Researcher: The target is a DinB superfamily protein from Acidobacteriaceae.

Target sequence: MKTTIALLSLGFAATTAAFGQTGNPVVTSAREIFDSQSKYMMAAAAEMPEAKYGFRPTPEQWTFGKTVAHVVGGNNHVCAMLADVASPKVTVTEASTKDELGAALKESFDFCGKALDGLKDAQMGDPITFFGGTKKPKARALTELVADLSDHYSQMASYLRLNGLLPPSAKPKK

Starting nanobody, numbered sequentially along the chain: QVQLQESGGGLVQAGGSLRLSCAASGNIEILYLTGWYRQAPGKEREFVAAIYDDGKTDYADSVKGRFTISRDNAKNTVYLQMNSLKPEDTAVYYCASNYRSYWGQGTQVTVSS

A model of the two together, with the target as the first chain:
């Protein structure tokens, strides 16, 4: 009685497939949040009446105008780190007009848009000089940008509601 | 545009204190962030401390607990209080603001044994 053992040789080339919607899922996801928050922030700055740019909920909090000026400075600084270029000059303060603050805000978002256009996920581990004097991954600056925008848009939305205005993100879409 | 000028450097014995000042020409409110950097001879420039326009601070590990950064908007000045100074703190100290935008000329700090 001859028992024939068939040996099946399995040649596997195991390829690890990389998942990616566009090949840069981290940068793409951050860009989507950036685009949404920047759009809402510009609309919120336009919606707040000039006479209310001095509004603050409590004496210890920033005015609406200060919040806008702060976002301009933060955008220029963080996006300059992402692009490794000198930060654009900030020419606005809390005392600037609504139109000056709105223009500076738009310019800062345009600058950040250009900085984000140059990014790829492969760079997110690259060291950059962040404030702690230690190198941080470029991802830390990217997450700082989008976290800061969401934080301050929420602040601006709250200021609008305290003045009887509906924030842009709460309005019906067309 | 805004110019930054440091002062308060000098020679001090180990264990001593110095207070550095960074005076801004113009409204300091345009400065999102101001920091101190230092460079010892033959070494790369390194971060020391920073203060944001909201008052948040950050420090290099080598100076935590010994140095304090503060900001006086009315005087358009940022301060670095340096206590318990060590010979390894010897460097030129630079005030800088916003990423790669504004730099002072530097002030020498020398800590002798």
């Amino acid at each position: 009685m001859k028992t024939t053992i068939a040996l099946l040789s399995l040649g596997f080339a195991a390829t690890t497939a990389a998942f990616g919607q566009t090949g840069n899922p981290v940068v793409t996801s951050a860009r989507e949040i950036f685009d949404s928050q920047s759009k809402y922030m510009m609309a919120a700055a336009a919606e707040m009446p000039e006479a209310k740019y001095g509004f603050r909920p409590t004496p210890e909090q920033w005015t609406f105008g200060k919040t806008v000026a702060h976002v301009v400075g933060g955008n220029n600084h963080v996006c300059a780190m992402l692009a490794d270029v000198a930060s654009p000059k900030v020419t606005v303060t809390e005392a600037s007009t609504k139109d000056e603050l709105g223009a500076a805000l738009k310019e800062s978002f345009d600058f950040c848009g250009k900085a984000l256009d140059g990014l790829k996920d492969a760079q997110m581990g690259d060291p950059i000089t962040f404030f702690g004097g230690t190198k941080k991954p470029k991802a830390r600056a990217l997450t700082e940008l989008v976290a800061d925008l969401s934080d301050h848009y929420s602040q601006m939305a709250s200021y609008l509601r305290l003045n009887g205005l509906l924030p842009p993100s709460a309005k019906p879409k067309k | 545009q805004v110019q930054l000028q440091e002062s308060g450097g000098g020679l001090v014995q180990a264990g001593g204190s110095l207070r550095l000042s960074c005076a801004a020409s113009g409204n300091i409110e345009i400065l999102y962030l101001t920091g101190w950097y230092r460079q010892a001879p033959g070494k790369e420039r390194e971060f020391v401390a920073a203060i944001y326009d909201d008052g948040k601070t950050d420090y290099a590990d080598s100076v935590k607990g010994r140095f304090t950064i503060s900001r006086d908007n009315a005087k358009n000045t940022v301060y670095l209080q340096m206590n318990s100074l060590k010979p390894e703190d010897t460097a030129v100290y630079y005030c800088a603001s916003n990423y790669r935008s504004y730099w002072g000329q530097g002030t020498q700090v020398t800590v002798s044994s």

Modeller: All structures and binding outcomes here are computer predictions, not laboratory measurements.

Researcher: The first mutant changes the binder's CDR1 loop: Ile30 to Asp and Leu33 to Glu. Ile30 rests against target Val90, and Leu33 against target His77 and Phe131. Would this tighten or loosen the predicted grip?

Modeller: Loosen it greatly. No reliable binding arrangement emerges, so the starting design stays the reference. Putting charges against largely nonpolar surfaces is probably costly, though either replacement could be responsible.

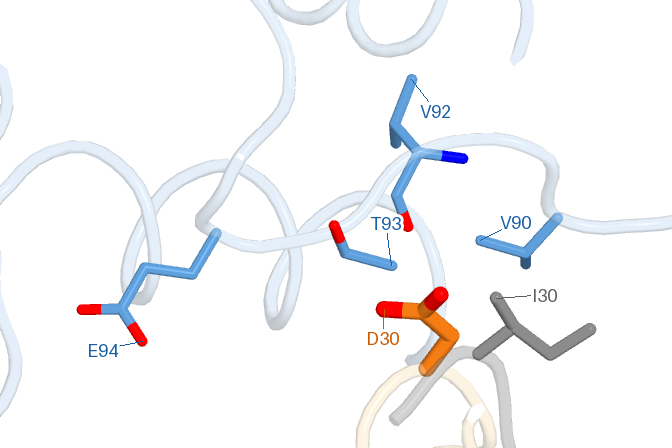
Ile30 to Asp, overlaid on the reference pose near target Val90, Val92, Thr93 and Glu94, with the old side chain gray, the new one orange and target residues blue. Only one of the repeated predictions is pictured each time, with dashes for its possible hydrogen bonds; the text counts only contacts that most of the models share.

Researcher: Take Asp58 to Glu in CDR2 with Arg100 to Asn in CDR3. Asp58 hydrogen-bonds to the backbone of target Gly132. Arg100 forms a salt bridge and a hydrogen bond with target Asp84 and lies against Ala86. Does the pair favour predicted binding or disfavour it?

Modeller: It strongly disfavours it, and the binder has no dependable placement. Glutamate's extra length might spoil the hydrogen bond, or asparagine might suit the CDR3 loop poorly. This mutant cannot separate the two.

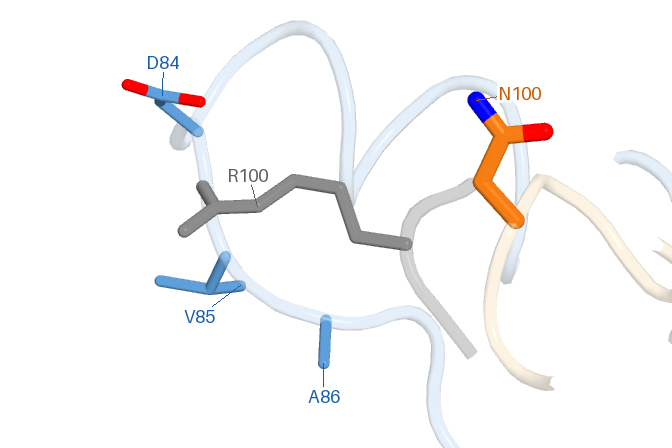
Arg100 to Asn, overlaid on the reference pose near target Asp84, Val85 and Ala86.

Researcher: In CDR3, Tyr99 nestles among target His77, Ala80, Met81, Asp84 and Val85. It hydrogen-bonds to Asp84, and its backbone bonds to His77 and Ser87. Does Tyr99 to Trp reduce predicted binding?

Modeller: Yes, sharply, and the complex becomes uncertain. The larger ring may not fit this niche, and it cannot offer a hydrogen bond from the same spot as tyrosine's hydroxyl.

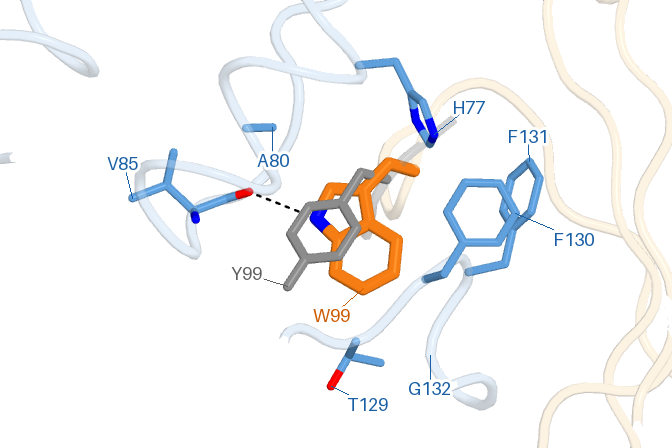
Tyr99 to Trp, with target His77, Ala80, Val85 and Phe131.

Researcher: Any predicted binding penalty from Leu33 to Ala, at the position touching target His77 and Phe131?

Modeller: None, and no bonus either, so the reference keeps leucine. Alanine still meets Phe131 but no longer reaches His77, and binder Arg100 loses its hydrogen bond to the backbone of target Asp84. Leucine's full bulk seems dispensable.

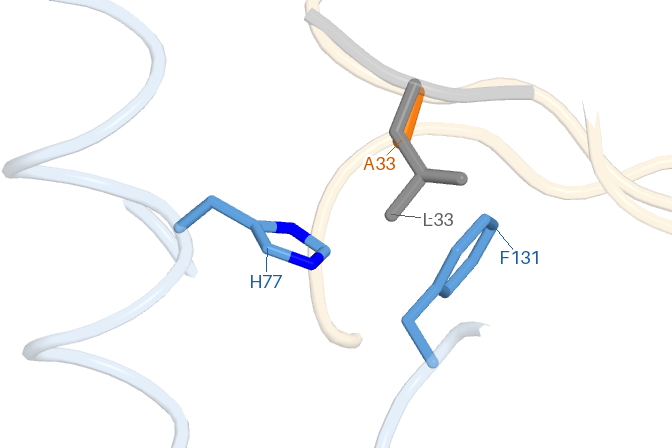
Leu33 to Ala, with target His77 and Phe131.

Researcher: Tyr32 in CDR1 lies along a target helix, over His70, Gly73, Gly74 and His77. Would Tyr32 to Asp strengthen the modelled grip?

Modeller: No, it weakens it severely, leaving no convincing complex. Glycines leave a flat patch on a helix that an aromatic ring can cover. A short, charged aspartate probably cannot do that job.

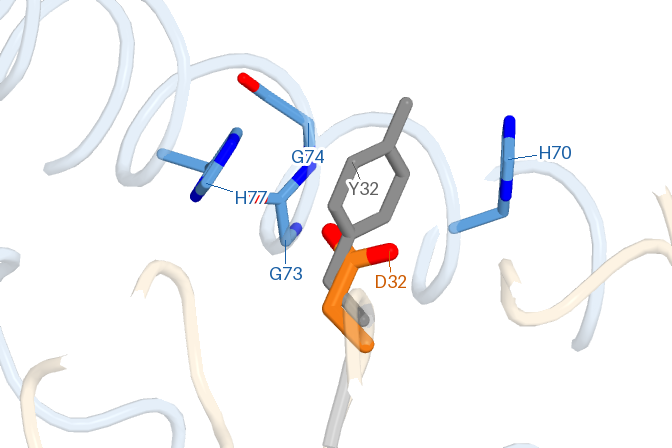
Tyr32 to Asp, overlaid on the reference pose near target His70, Gly73, Gly74 and His77.

Researcher: Return to Tyr99, between the target helix carrying Ala80 and Met81 and the loop carrying Asp84. Classify predicted binding after Tyr99 to Leu as increased, decreased or unchanged.

Modeller: Greatly decreased, with no trustworthy pose. Leucine has neither the flat ring nor the hydroxyl, which suggests that hydrophobicity alone is insufficient here.

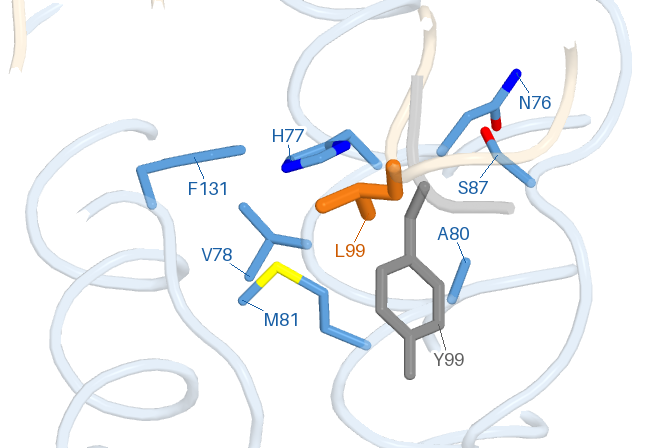
Tyr99 to Leu, overlaid on the reference pose near target His77, Ala80, Met81 and Ser87.

Researcher: Tyr99 to Phe keeps the ring at that same site and removes only the hydroxyl. Would it tighten or loosen the predicted hold?

Modeller: Loosen it a great deal, and again the binder's placement is unreliable. This points to the hydroxyl, presumably through its bond to target Asp84. Tryptophan, leucine and phenylalanine all lack it, so tyrosine stays.

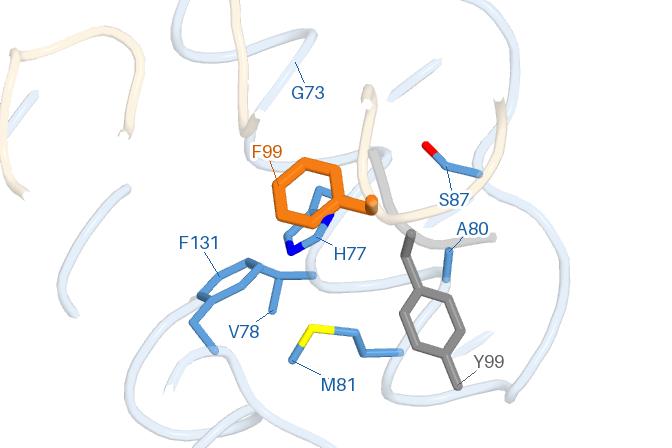
Tyr99 to Phe, overlaid on the reference pose near target His77, Ala80, Met81 and Ser87.

Researcher: Now Arg100 to Leu alone, replacing the partner of target Asp84 and Ala86. Is predicted binding favoured or disfavoured?

Modeller: Heavily disfavoured. The binder docks differently, with Leu100 against target Phe131. The salt bridge is gone, but with the whole pose altered, the contacts cannot show that this is the cause.

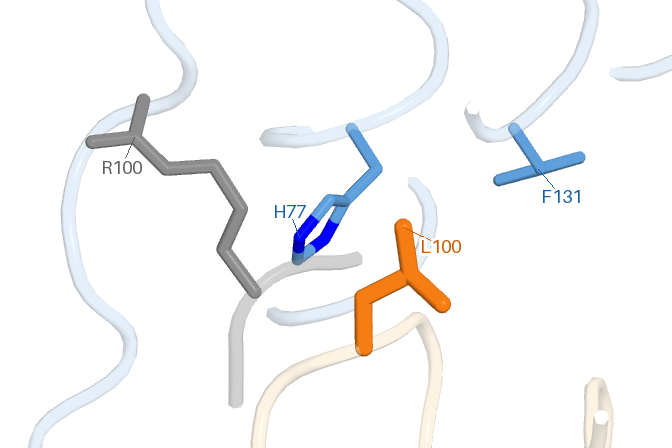
Arg100 to Leu, with the old binder overlaid on the new pose near target His77 and Phe131.

Researcher: Asp53 in CDR2 leans on target His70 and hydrogen-bonds to it. Does Asp53 to Asn reduce computed binding?

Modeller: Yes, it reduces it. Asparagine keeps the hydrogen bond but loses the packing. Binder Phe47 also slips off target Phe131, although binder Ser101 gains a backbone hydrogen bond to target Lys89. A negative charge may suit this spot beside His70 and the target's positive Lys66.

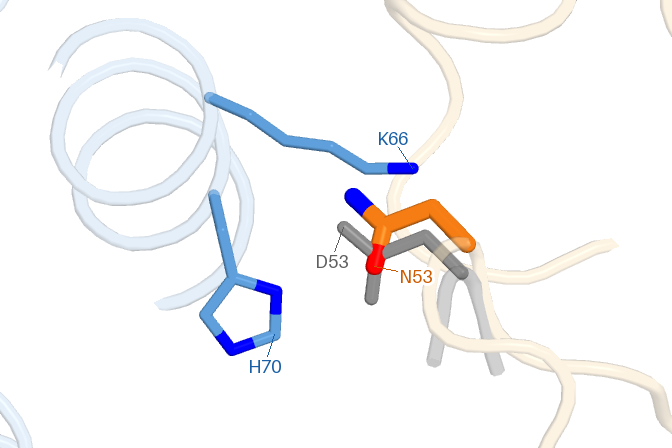
Asp53 to Asn, with target Lys66 and His70.

Researcher: Consider Ile30 to Thr in CDR1 with Asn98 to Asp in CDR3. Ile30 sits on target Val90, while Asn98 only grazes target His77 and Ser87. Any predicted penalty?

Modeller: None; it's a bonus, and this mutant becomes the reference. Thr30 keeps Val90 and adds target Thr91, Asp98 remains in marginal contact, and binder Asp53 gains a backbone hydrogen bond to target Lys66. Threonine, branched like isoleucine but more polar, may suit that target loop, but neither replacement can be credited separately.

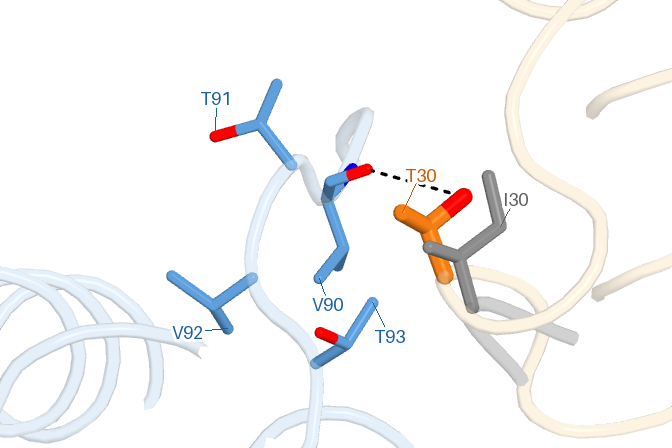
Ile30 to Thr, with target Val90, Thr91, Val92 and Thr93.

Researcher: The new Asp98 just brushes target His77 and Ser87. Would Asp98 to Gly strengthen the predicted grip?

Modeller: Yes, it strengthens it, and Gly98 joins Thr30 in the reference. Glycine only skims those residues and target Phe131, so the larger changes lie elsewhere. Binder Asn27 now bonds to the backbone of target Val90 and touches Thr91, and binder Ile28 reaches target Ala69. Thr30 leaves Thr91, while the backbones of Asp53 and Tyr99 lose their bonds to target Lys66 and His77, respectively. Glycine's small size and flexibility may let the binder settle differently.

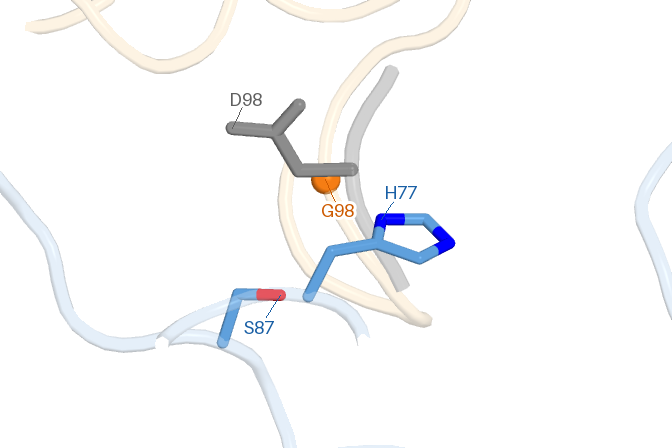
Asp98 to Gly, with target His77 and Ser87.

Researcher: Asp54 in CDR2 rests on target Trp62. Is modelled binding increased, decreased or unchanged by Asp54 to Val?

Modeller: Markedly decreased, although valine still touches Trp62. CDR1 shifts: Asn27 loses its bond to target Val90 and Ile28 leaves target Ala69 and Val72, while Asn27 and Thr30 pick up target Thr93 and Val92, respectively. The local contact does not explain the loss. Aspartate may support a CDR2 turn that branched valine fits poorly.

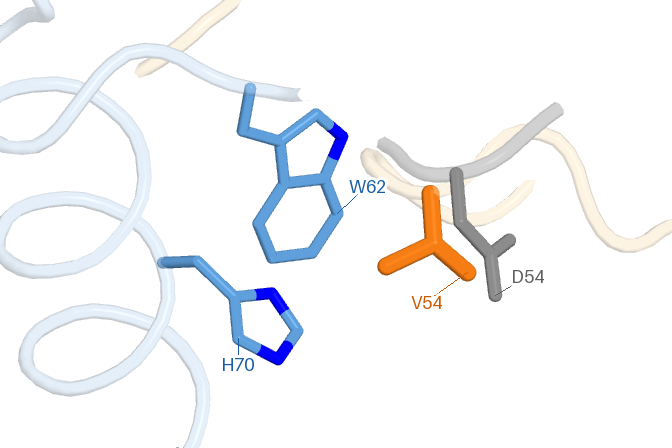
Asp54 to Val, with target Trp62 and His70.

Researcher: Leu31 in CDR1 lies against target Glu94. Would Leu31 to Lys tighten or loosen the expected grip?

Modeller: Loosen it drastically, with no credible docking, so leucine stays. A neighbouring glutamate does not guarantee a useful salt bridge. Leucine's nonpolar bulk may matter more, perhaps by holding CDR1 in shape.

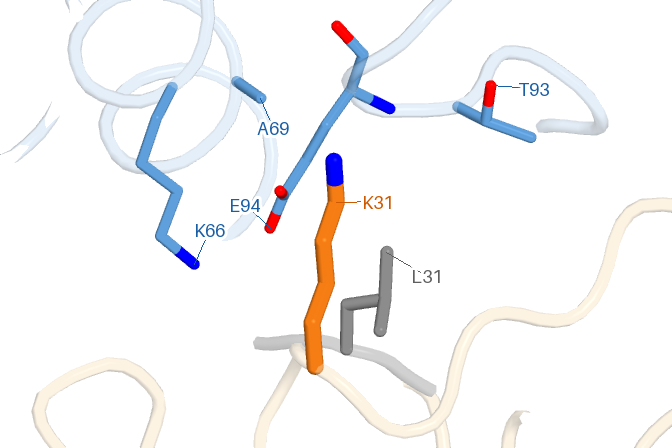
Leu31 to Lys, overlaid on the reference pose near target Lys66, Ala69, Thr93 and Glu94.

Researcher: In the current reference, Arg100 engages the target through its salt bridge to Asp84. Does Arg100 to Pro favour predicted binding or disfavour it?

Modeller: It favours it, and Pro100 enters the reference. Proline sits against target Ala86, and binder Ala96 now touches target Phe131. The salt bridge goes, as do the contact of Asn27 with target Thr91 and the hydrogen bonds from Glu29 and Ser101 to target Asn76 and Ser87. So the charge is dispensable in this design. Proline may stiffen the backbone beside Tyr99 in a way that leucine, tried in the starting design, cannot.

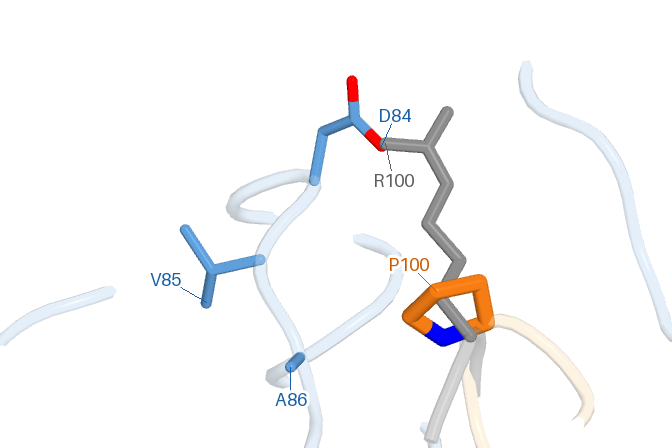
Arg100 to Pro, with target Asp84, Val85 and Ala86.

Researcher: Ile28 in CDR1 tucks against target Ala69, Val72, Val92 and Thr93, and its backbone pairs with that of Val92. Does Ile28 to Tyr reduce predicted binding?

Modeller: Yes, by a wide margin. Tyrosine makes only glancing contact with target Val90, Thr91 and Thr93, and the backbone pairing disappears. Binder Asn27 loses its bond to Val90, and Leu31 leaves target Glu94. The ring is probably too large for this hydrophobic nook and displaces the loop.

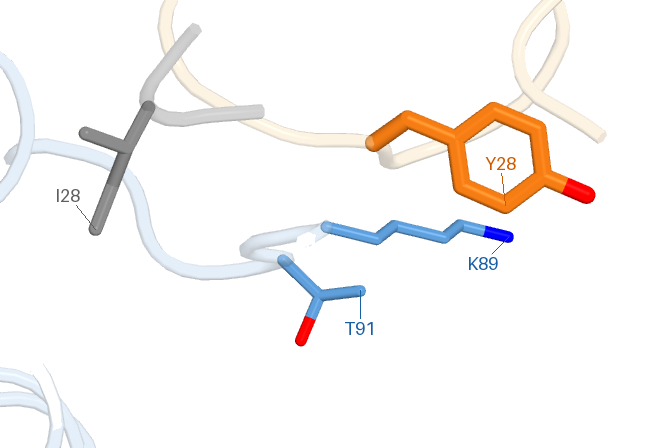
Ile28 to Tyr, with the old binder overlaid on the new pose near target Lys89 and Thr91.

Researcher: Which design comes out best overall?

Modeller: The one carrying Ile30 to Thr, Asn98 to Gly and Arg100 to Pro. Its interface is modelled with confidence, and it is predicted to bind far better than the starting design.

Final sequence: QVQLQESGGGLVQAGGSLRLSCAASGNIETLYLTGWYRQAPGKEREFVAAIYDDGKTDYADSVKGRFTISRDNAKNTVYLQMNSLKPEDTAVYYCASGYPSYWGQGTQVTVSS

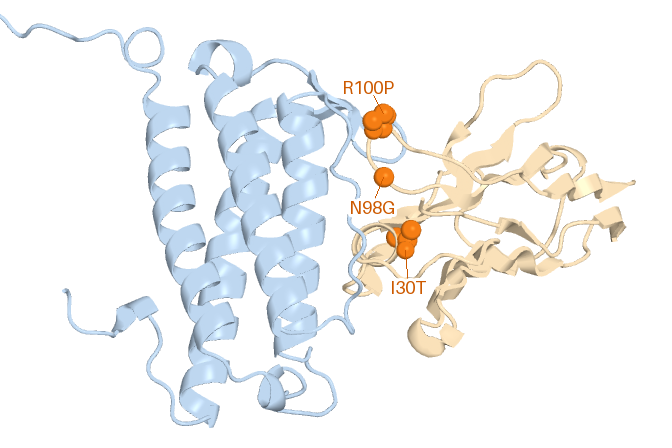
The whole final complex, with the target pale blue, the binder pale orange and side chains that differ from the start as orange spheres.

Researcher: What does this target want from a binder?

Modeller: The predictions favour tyrosine at binder position 99, with its ring against target Ala80, Met81 and Val85 and its hydroxyl available to Asp84. They favour flanking it with glycine at 98 and proline at 100, probably for loop shape.

In CDR1, they favour aromatic Tyr32 over target Gly73 and Gly74, compact hydrophobic Ile28 between Val72 and Val92, and nonpolar Leu31 beside Glu94. Thr30 is compatible, though never tested alone. In CDR2, they prefer aspartate at 53, by target His70 and Lys66, and at 54, by Trp62. Target Phe131 is surrounded by binder Leu33, Tyr37, Phe47, Ala50 and Ala96; of these only Leu33 is varied, and alanine does about as well there.

The predictions argue against swapping Tyr99 even for close relatives, enlarging Ile28 to tyrosine, putting lysine at 31 or aspartate at 32, pairing acids at 30 and 33, neutralising Asp53, and placing valine at 54 or leucine at 100.